Scientist: The target is heavy metal-associated isoprenylated plant protein 47-like, from Mesangiospermae: MHVRNISISGKFFLGSCRSPTIGISLGKDSKKMKRKIVMKVPMNCRKCQTKALKIATTVDGVNSVALGEEKDRVVVIGEGVDAFKLAKSLRKKFKAADIITVAEVK

The starting nanobody, numbered sequentially along its chain, is: QVQLVETGGGLVQPGGSLRLSCTASGFTLSNKYMTWYRQAPGKQRELVAVIDKDGDFKNYTDSVRGRFTISRDNTKNMVYLQMNSLKPEDTAVYYCNVYPSDSWGQGTQVTVSS

A model of the two together, with the target as the first chain:
Amino acid sequence: MHVRNISISGKFFLGSCRSPTIGISLGKDSKKMKRKIVMKVPMNCRKCQTKALKIATTVDGVNSVALGEEKDRVVVIGEGVDAFKLAKSLRKKFKAADIITVAEVK
Amino acid sequence: QVQLVETGGGLVQPGGSLRLSCTASGFTLSNKYMTWYRQAPGKQRELVAVIDKDGDFKNYTDSVRGRFTISRDNTKNMVYLQMNSLKPEDTAVYYCNVYPSDSWGQGTQVTVSS
Repeated sequence: MHVRNISISGKFFLGSCRSPTIGISLGKDSKKMKRKIVMKVPMNCRKCQTKALKIATTVDGVNSVALGEEKDRVVVIGEGVDAFKLAKSLRKKFKAADIITVAEVK
Repeated sequence: QVQLVETGGGLVQPGGSLRLSCTASGFTLSNKYMTWYRQAPGKQRELVAVIDKDGDFKNYTDSVRGRFTISRDNTKNMVYLQMNSLKPEDTAVYYCNVYPSDSWGQGTQVTVSS
């Protein structure tokens, strides 16, 4: 499922990398952030919808999956979910899988 | 020091074209997933295009599909956004970024106006 209350003694704050960078120095902290990813996937049948949701659940960090308002949307919420890995996993079974939004969930 | 710099913005008429460039200094882009976002005044920043490490995976938001092309040249440490058939609604500050970073540079202004 998802990781609960991980306390890591000796964890050092990599924020000692004081460079105002493009977020490379923040990679570890951003893995703990919950994100909502919306994918566009051609799903024209109930079996296709079930398959897409099933594939999405196999990606590391996924907490929940759902169909969106539009029939061709898959909504994924999780911590440290890699949107590109999600898209590539879906493209193994679907002709397309596009990242539509990636947003932080507070 | 590590940074991304966006260039190539400007003022252009509807139907025109611009090519944006994203240059990295202090690190290489060759193993990075890259994104373009844009933000119009008073609006939230929105995803425009994404490209994976090798350029094999690309996708675009619906409003730019068929008009914009993302590409990369890892030997030059650059990512590009070719924007064709520009519309006034494409007016925004455009940002490149390394997925999944939430740190943003200054961006490059694109203004499409007659």

Colleague: All structures and outcomes here are computed predictions, plausible but not verified by measurement.

Scientist: Binder Asp52, in CDR2, rests against target Phe84 and Lys88 and forms a salt bridge with the lysine. Is the D52N variant a stronger binder than the starting design?

Colleague: No, it is predicted to be far weaker, with no reliable placement on the target. Asparagine keeps the size but drops the charge, so the salt bridge probably matters.

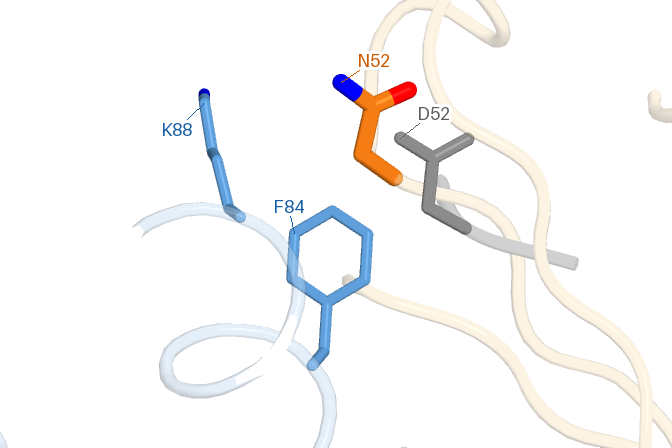
D52N, with the old side chain gray, the new one orange, and target Phe84 and Lys88 blue. These views use one predicted model apiece and draw its polar contacts as dashes; the text goes by what most predictions agree on, which may be fewer bonds.

Scientist: Binder Tyr99, in CDR3, hydrogen-bonds to the backbone of target Val81 and Ala83 and lies against Asp82, Ala83 and Phe84. Does Y99D enhance affinity, reduce it or leave it alone?

Colleague: It sharply reduces predicted affinity, and the docking becomes uncertain. Aspartate is probably too short for those bonds, and target Asp82 may repel it.

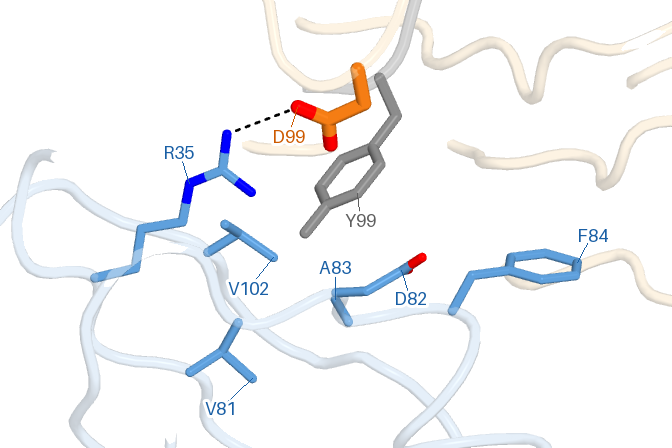
Y99D beside target Val81, Asp82, Ala83 and Phe84.

Scientist: Would D52S, replacing the binder's salt bridge partner for target Lys88, strengthen the grip?

Colleague: No, the modelled grip is much weaker, and no clear binding arrangement emerges. Serine, like asparagine, is polar but neutral, which again points to the charge.

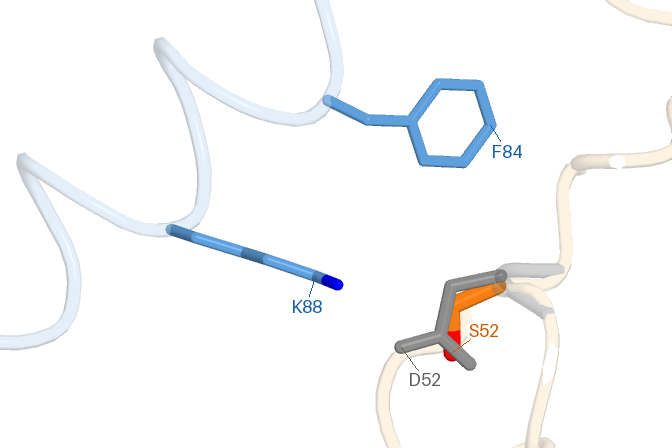
D52S laid onto the earlier design's pose, with target Phe84 and Lys88.

Scientist: Binder Ser103, in CDR3, has no lasting contact with the target. Which binds more tightly, the S103Y variant or the running best?

Colleague: Neither; they look about equivalent in the predictions, so serine stays. Tyrosine finds no consistent partner either, which probably explains the small effect.

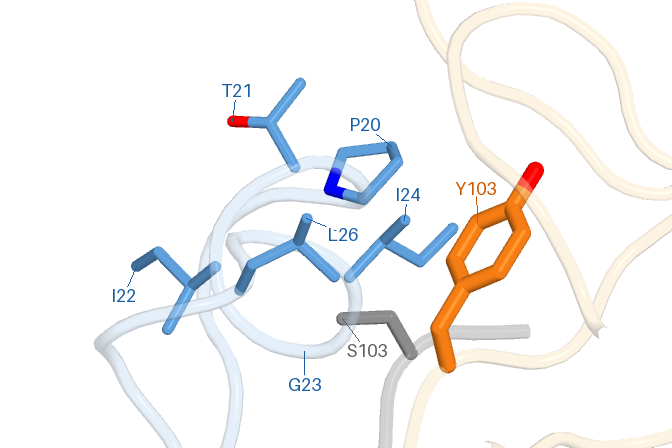
S103Y with target Pro20, Thr21, Ile22 and Ile24.

Scientist: How does Y99R, replacing the binder tyrosine bonded to target Val81 and Ala83, alter recognition?

Colleague: Predicted recognition worsens greatly, leaving the binder's position unresolved. Arginine is long and can donate hydrogen bonds, but its flexible chain may be a poor substitute for a flat ring against target Phe84.

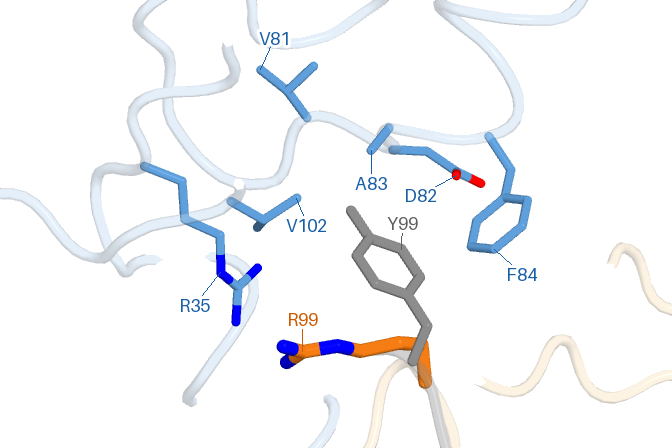
Y99R laid onto the earlier design's pose, with target Arg35, Asp82 and Phe84.

Scientist: Y99Q offers the same target backbone an amide in place of the tyrosine. Does this variant bind more tightly than the running best?

Colleague: No; computed binding is far weaker, without a dependable pose. Hydrogen-bonding ability apparently isn't enough without tyrosine's reach and ring.

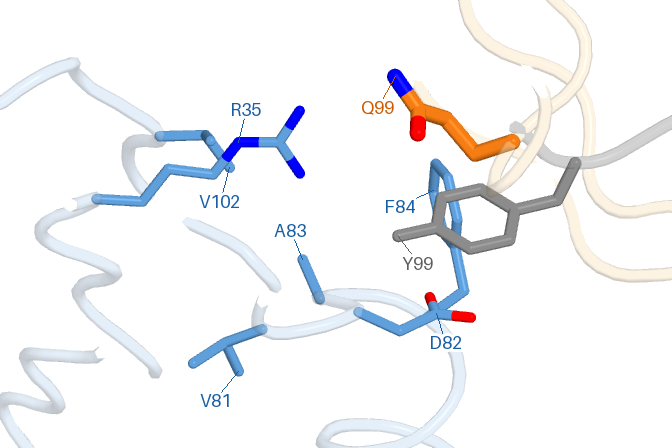
Y99Q near target Val81, Ala83 and Phe84.

Scientist: The backbone of binder Pro100, in CDR3, hydrogen-bonds to target Arg35. Is the P100A variant a stronger binder than the running best?

Colleague: No, it is predicted to be weaker, and its placement is uncertain. Alanine retains the backbone carbonyl, so proline's contribution may be to hold the loop in shape.

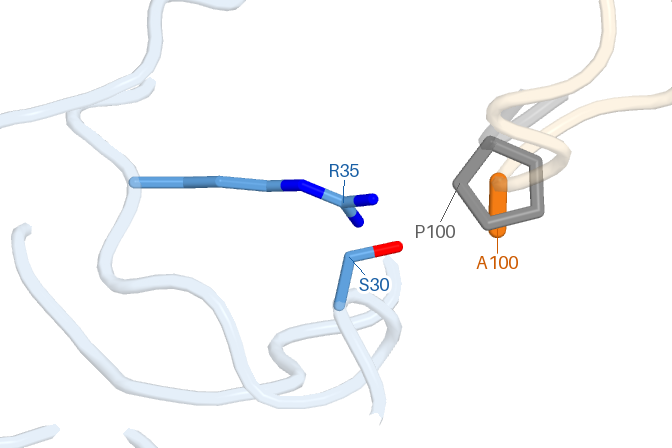
P100A with target Ser30 and Arg35.

Scientist: Binder Lys58, in CDR2, hydrogen-bonds through its backbone to target Arg91. How would you categorise the effect of K58Y on affinity?

Colleague: Affinity-enhancing, by prediction, so K58Y is carried forward. Tyr58 keeps the backbone bond, while the pose shifts and binder Asp52 stops packing against target Lys88. No new contact explains the gain, though shedding a positive charge may suit a target helix bearing Lys88 and Arg91.

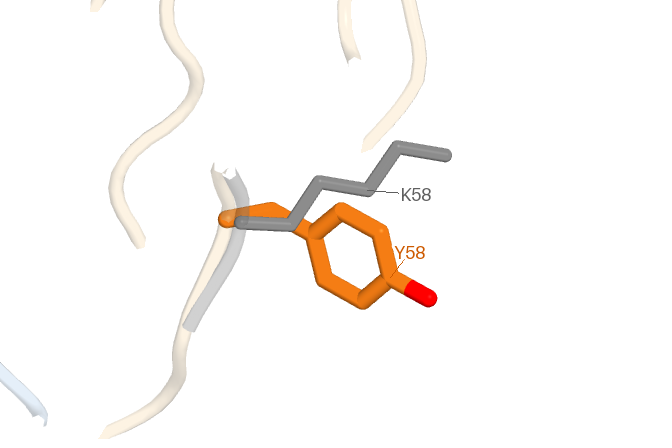
K58Y, with no target residue close enough to be drawn.

Scientist: Binder Tyr33, in CDR1, leans on target Phe84. Would Y33L strengthen the grip?

Colleague: No, it is expected to weaken the grip greatly, and the binder has no convincing position. Hydrophobicity alone seems insufficient here, and branched leucine may fit poorly against that ring.

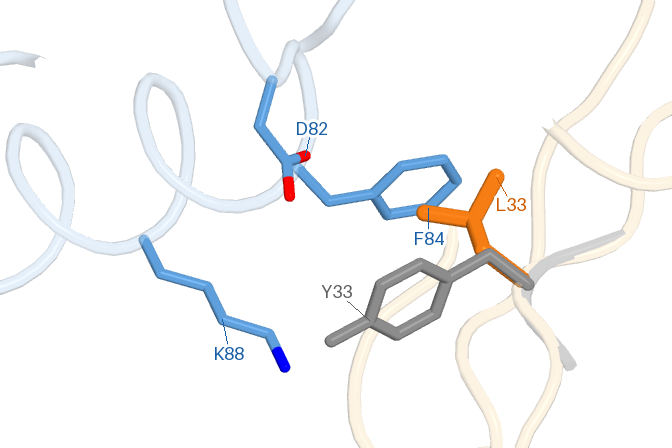
Y33L laid onto the earlier design's pose, with target Asp82, Phe84 and Lys88.

Scientist: Binder Phe57, in CDR2, nestles among Phe84, Ala87, Lys88 and Arg91 of the target's helix and Ile99 of its strand. Which binds more tightly, the F57M variant or the running best?

Colleague: The running best, by a wide predicted margin. The variant cannot be placed reliably, perhaps because flexible methionine fills that space less well than a rigid ring.

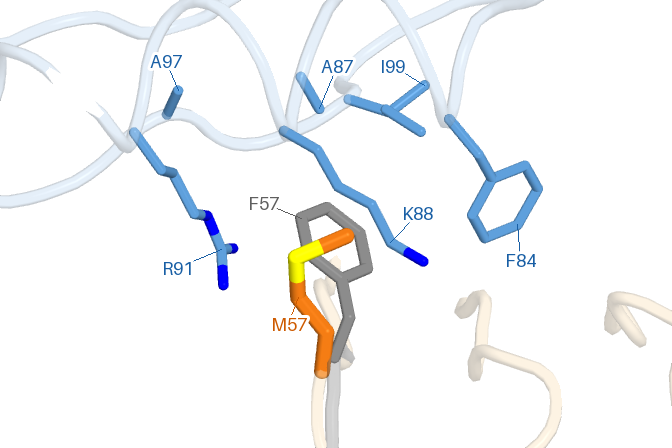
F57M laid onto the earlier design's pose, with target Phe84, Ala87, Arg91 and Ile99.

Scientist: How does Y99V alter recognition, given the binder tyrosine's contacts from target Val81 through Phe84?

Colleague: Modelled recognition is far worse, with no well-defined complex. Valine is short and has no hydroxyl, so it probably replaces neither the packing nor the hydrogen bonds.

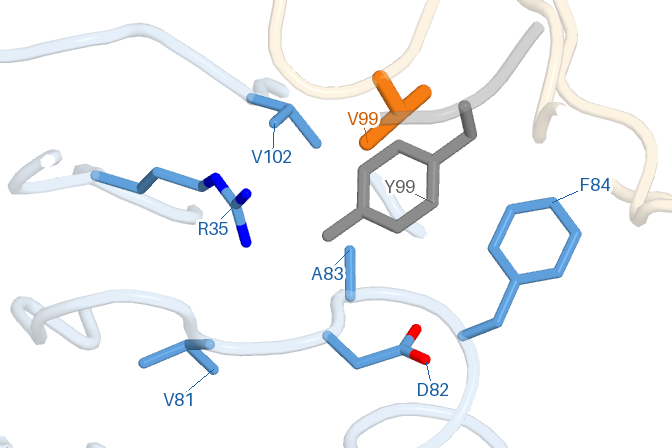
Y99V beside target Val81, Asp82, Ala83 and Phe84.

Scientist: F57L replaces the binder ring lying between the target's helix and strand. Does this variant bind more tightly than the running best?

Colleague: No; predicted binding is much weaker, and the pose is doubtful. Leucine and methionine are both hydrophobic, which suggests that this site needs the breadth and flatness of an aromatic ring.

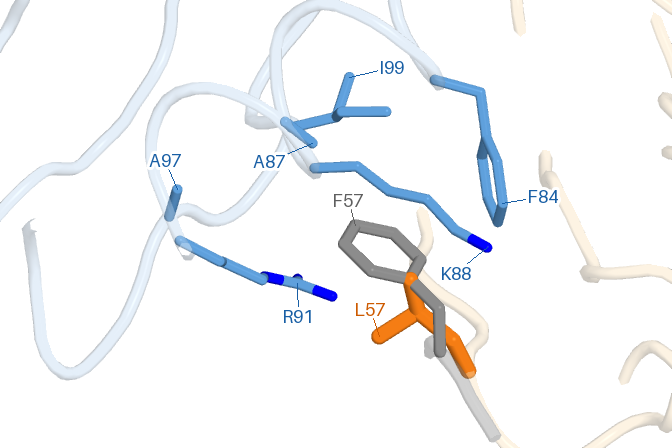
F57L with target Phe84, Lys88, Arg91 and Ile99.

Scientist: With K58Y in place, binder Tyr99 still bonds to target Val81 and Ala83. Is the Y99D variant a stronger binder on this background?

Colleague: No, it is again computed to be far weaker, with no trustworthy placement. The edit in CDR2 apparently does not relieve the dependence on Tyr99.

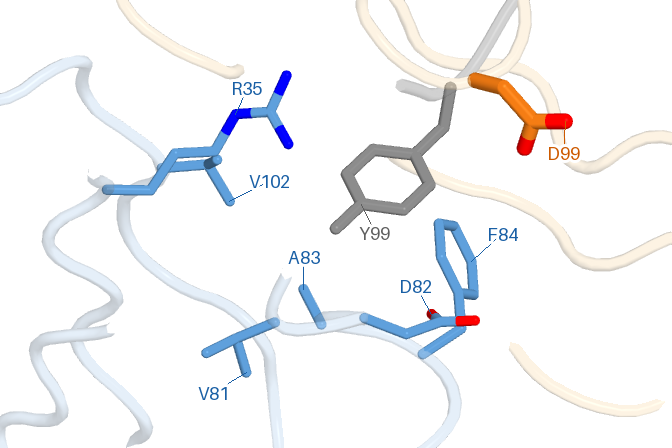
Y99D laid onto the earlier design's pose, with target Val81, Asp82 and Ala83.

Scientist: Binder Asp102, in CDR3, only grazes target Met33. Is D102F affinity-enhancing, affinity-reducing or neutral?

Colleague: It is predicted to enhance affinity, and it joins K58Y in the running best. The new ring lies along target strand residues Val102, Ala103 and Glu104, and binder Asp62 gains packing against target Lys40. The added surface probably helps, as may removing a negative charge that sits near target Glu104 in the starting design.

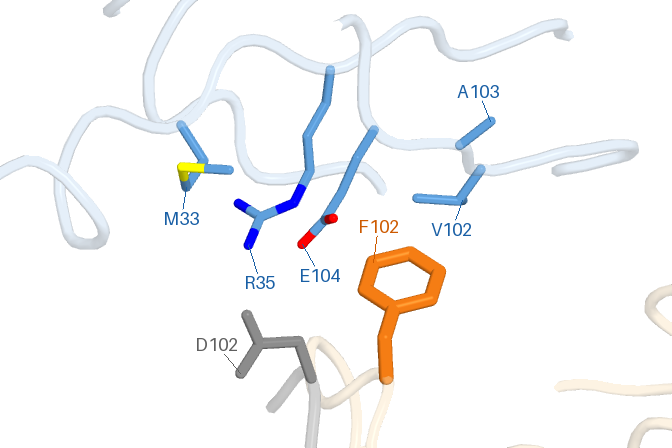
D102F with target Met33, Val102, Ala103 and Glu104.

Scientist: Binder Pro100 now rests against target Arg35. Would P100Y strengthen the grip?

Colleague: No, the expected grip is far weaker, and the docking is unclear. With both alanine and tyrosine faring worse, proline's constraint on the loop looks important, and tyrosine may also crowd the site.

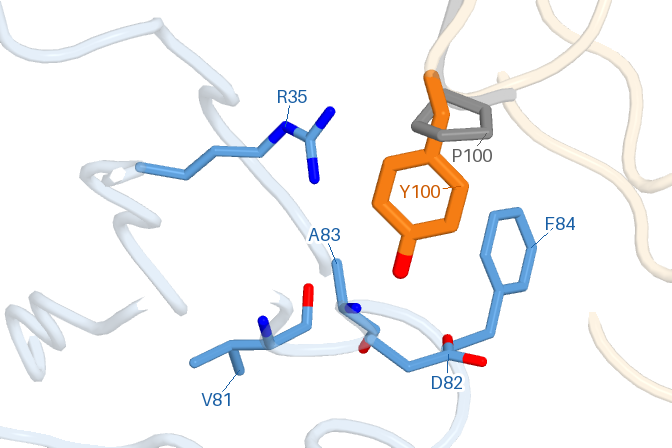
P100Y laid onto the earlier design's pose, with target Arg35 and Asp82.

Scientist: Binder Ser101, in CDR3, makes no persistent target contact. Which binds more tightly, the S101I variant or the running best?

Colleague: The running best is predicted to bind far more tightly. Isoleucine makes no persistent contact either, but the pose shifts. Binder Asp62 loses its packing against target Lys40 and its salt bridge with Arg73, and binder Phe102 leaves target Glu104. A branched side chain may reshape the loop and so disturb distant contacts.

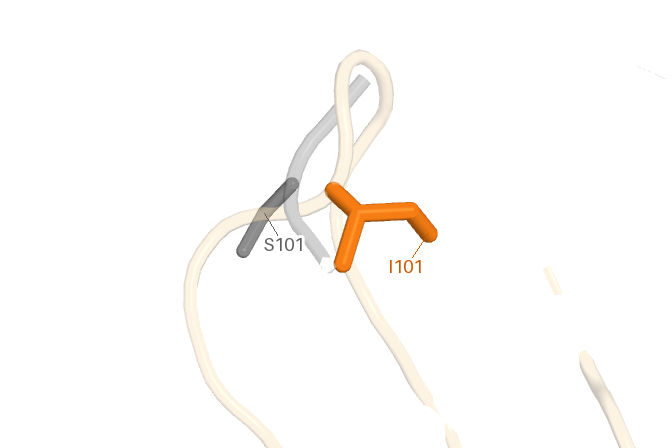
S101I, with the old binder laid onto the new pose and no target residue close enough to be drawn.

Scientist: Binder Tyr99 now touches target Ala83, Phe84 and Val102, and still bonds to the Val81 and Ala83 backbone. How does Y99W alter recognition?

Colleague: Predicted recognition worsens greatly. Tryptophan keeps the packing but loses the hydrogen bonds, and binder Asp52 loses contact with target Phe84. The site seems to need tyrosine's hydroxyl as well as a ring of its size.

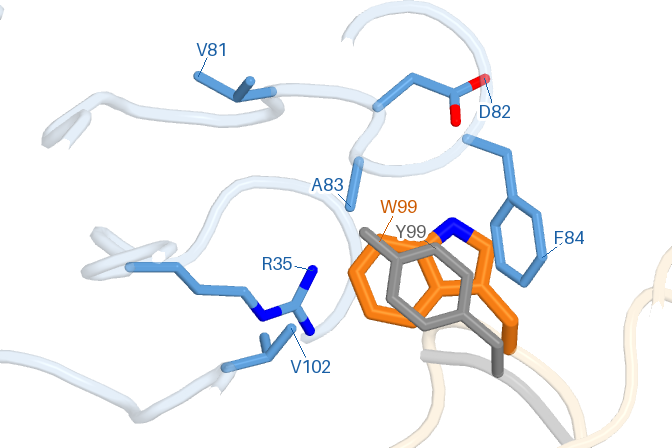
Y99W with target Val81, Ala83, Phe84 and Val102.

Scientist: Y33V replaces the binder's CDR1 tyrosine, which touches target Phe84. Does this variant bind more tightly than the running best?

Colleague: No; modelled binding is far weaker, with no settled position on the target. As with leucine, a branched aliphatic side chain seems ill-suited here.

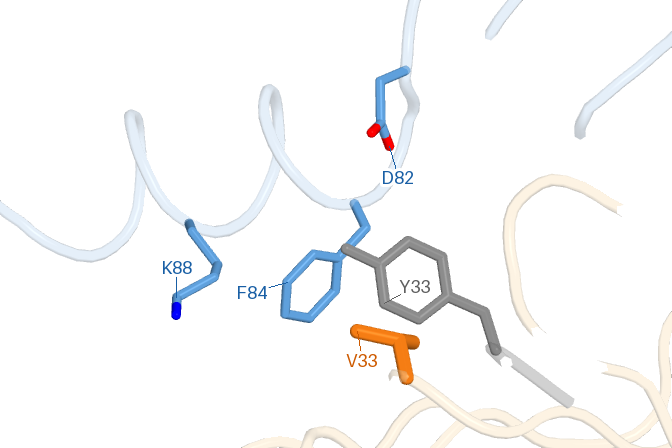
Y33V near target Asp82, Phe84 and Lys88.

Scientist: Y33N changes the same binder tyrosine beside target Phe84. Is this variant a stronger binder than the running best?

Colleague: Yes, it is predicted to be stronger, and the edit is kept. Asn33 still touches target Phe84, and binder Phe102 gains contact with target Arg35, although binder Asp62 loses its packing against target Lys40 and its salt bridge with Arg73. Asparagine and tyrosine both carry flat groups with polar atoms, unlike leucine and valine. That may suit this spot, but the contacts don't establish why asparagine does better.

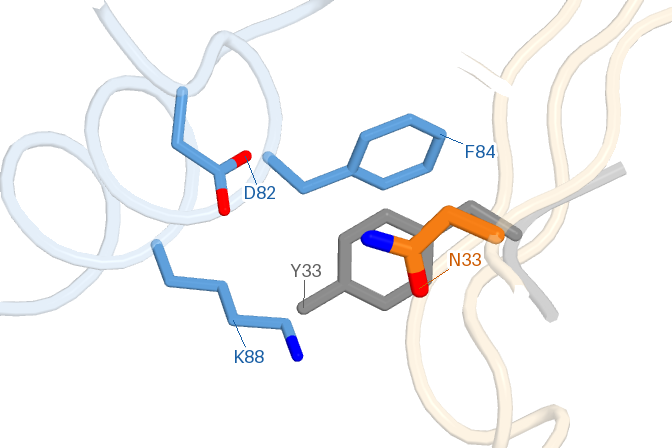
Y33N near target Asp82, Phe84 and Lys88.

Scientist: Which design is best overall?

Colleague: The one combining Y33N, K58Y and D102F, which is predicted to bind far better than the start and has a confidently modelled interface: QVQLVETGGGLVQPGGSLRLSCTASGFTLSNKNMTWYRQAPGKQRELVAVIDKDGDFYNYTDSVRGRFTISRDNTKNMVYLQMNSLKPEDTAVYYCNVYPSFSWGQGTQVTVSS

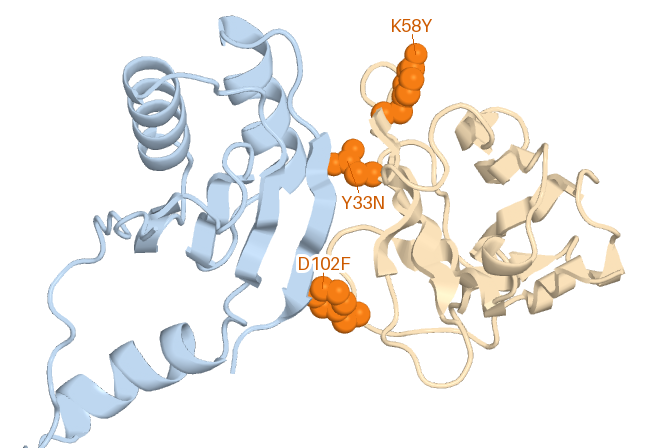
The final complex, with the target pale blue, the binder pale orange and the side chains that differ from the start as orange spheres.

Scientist: What does this target want from a binder?

Colleague: The predictions favor an interface built around target Phe84. On the binder, that means aromatic Phe57 between helix and strand, negatively charged Asp52 opposite target Lys88, and Tyr99 offering both a ring and hydrogen bonds to the target backbone.

They also favor a small amide at binder position 33, tyrosine over lysine at 58, and phenylalanine over aspartate at 102, against the target strand. They argue against aliphatic replacements at binder positions 33 and 57, neutralising Asp52, or replacing Tyr99. Binder Pro100 and Ser101 are also best kept, probably because they maintain the shape of CDR3.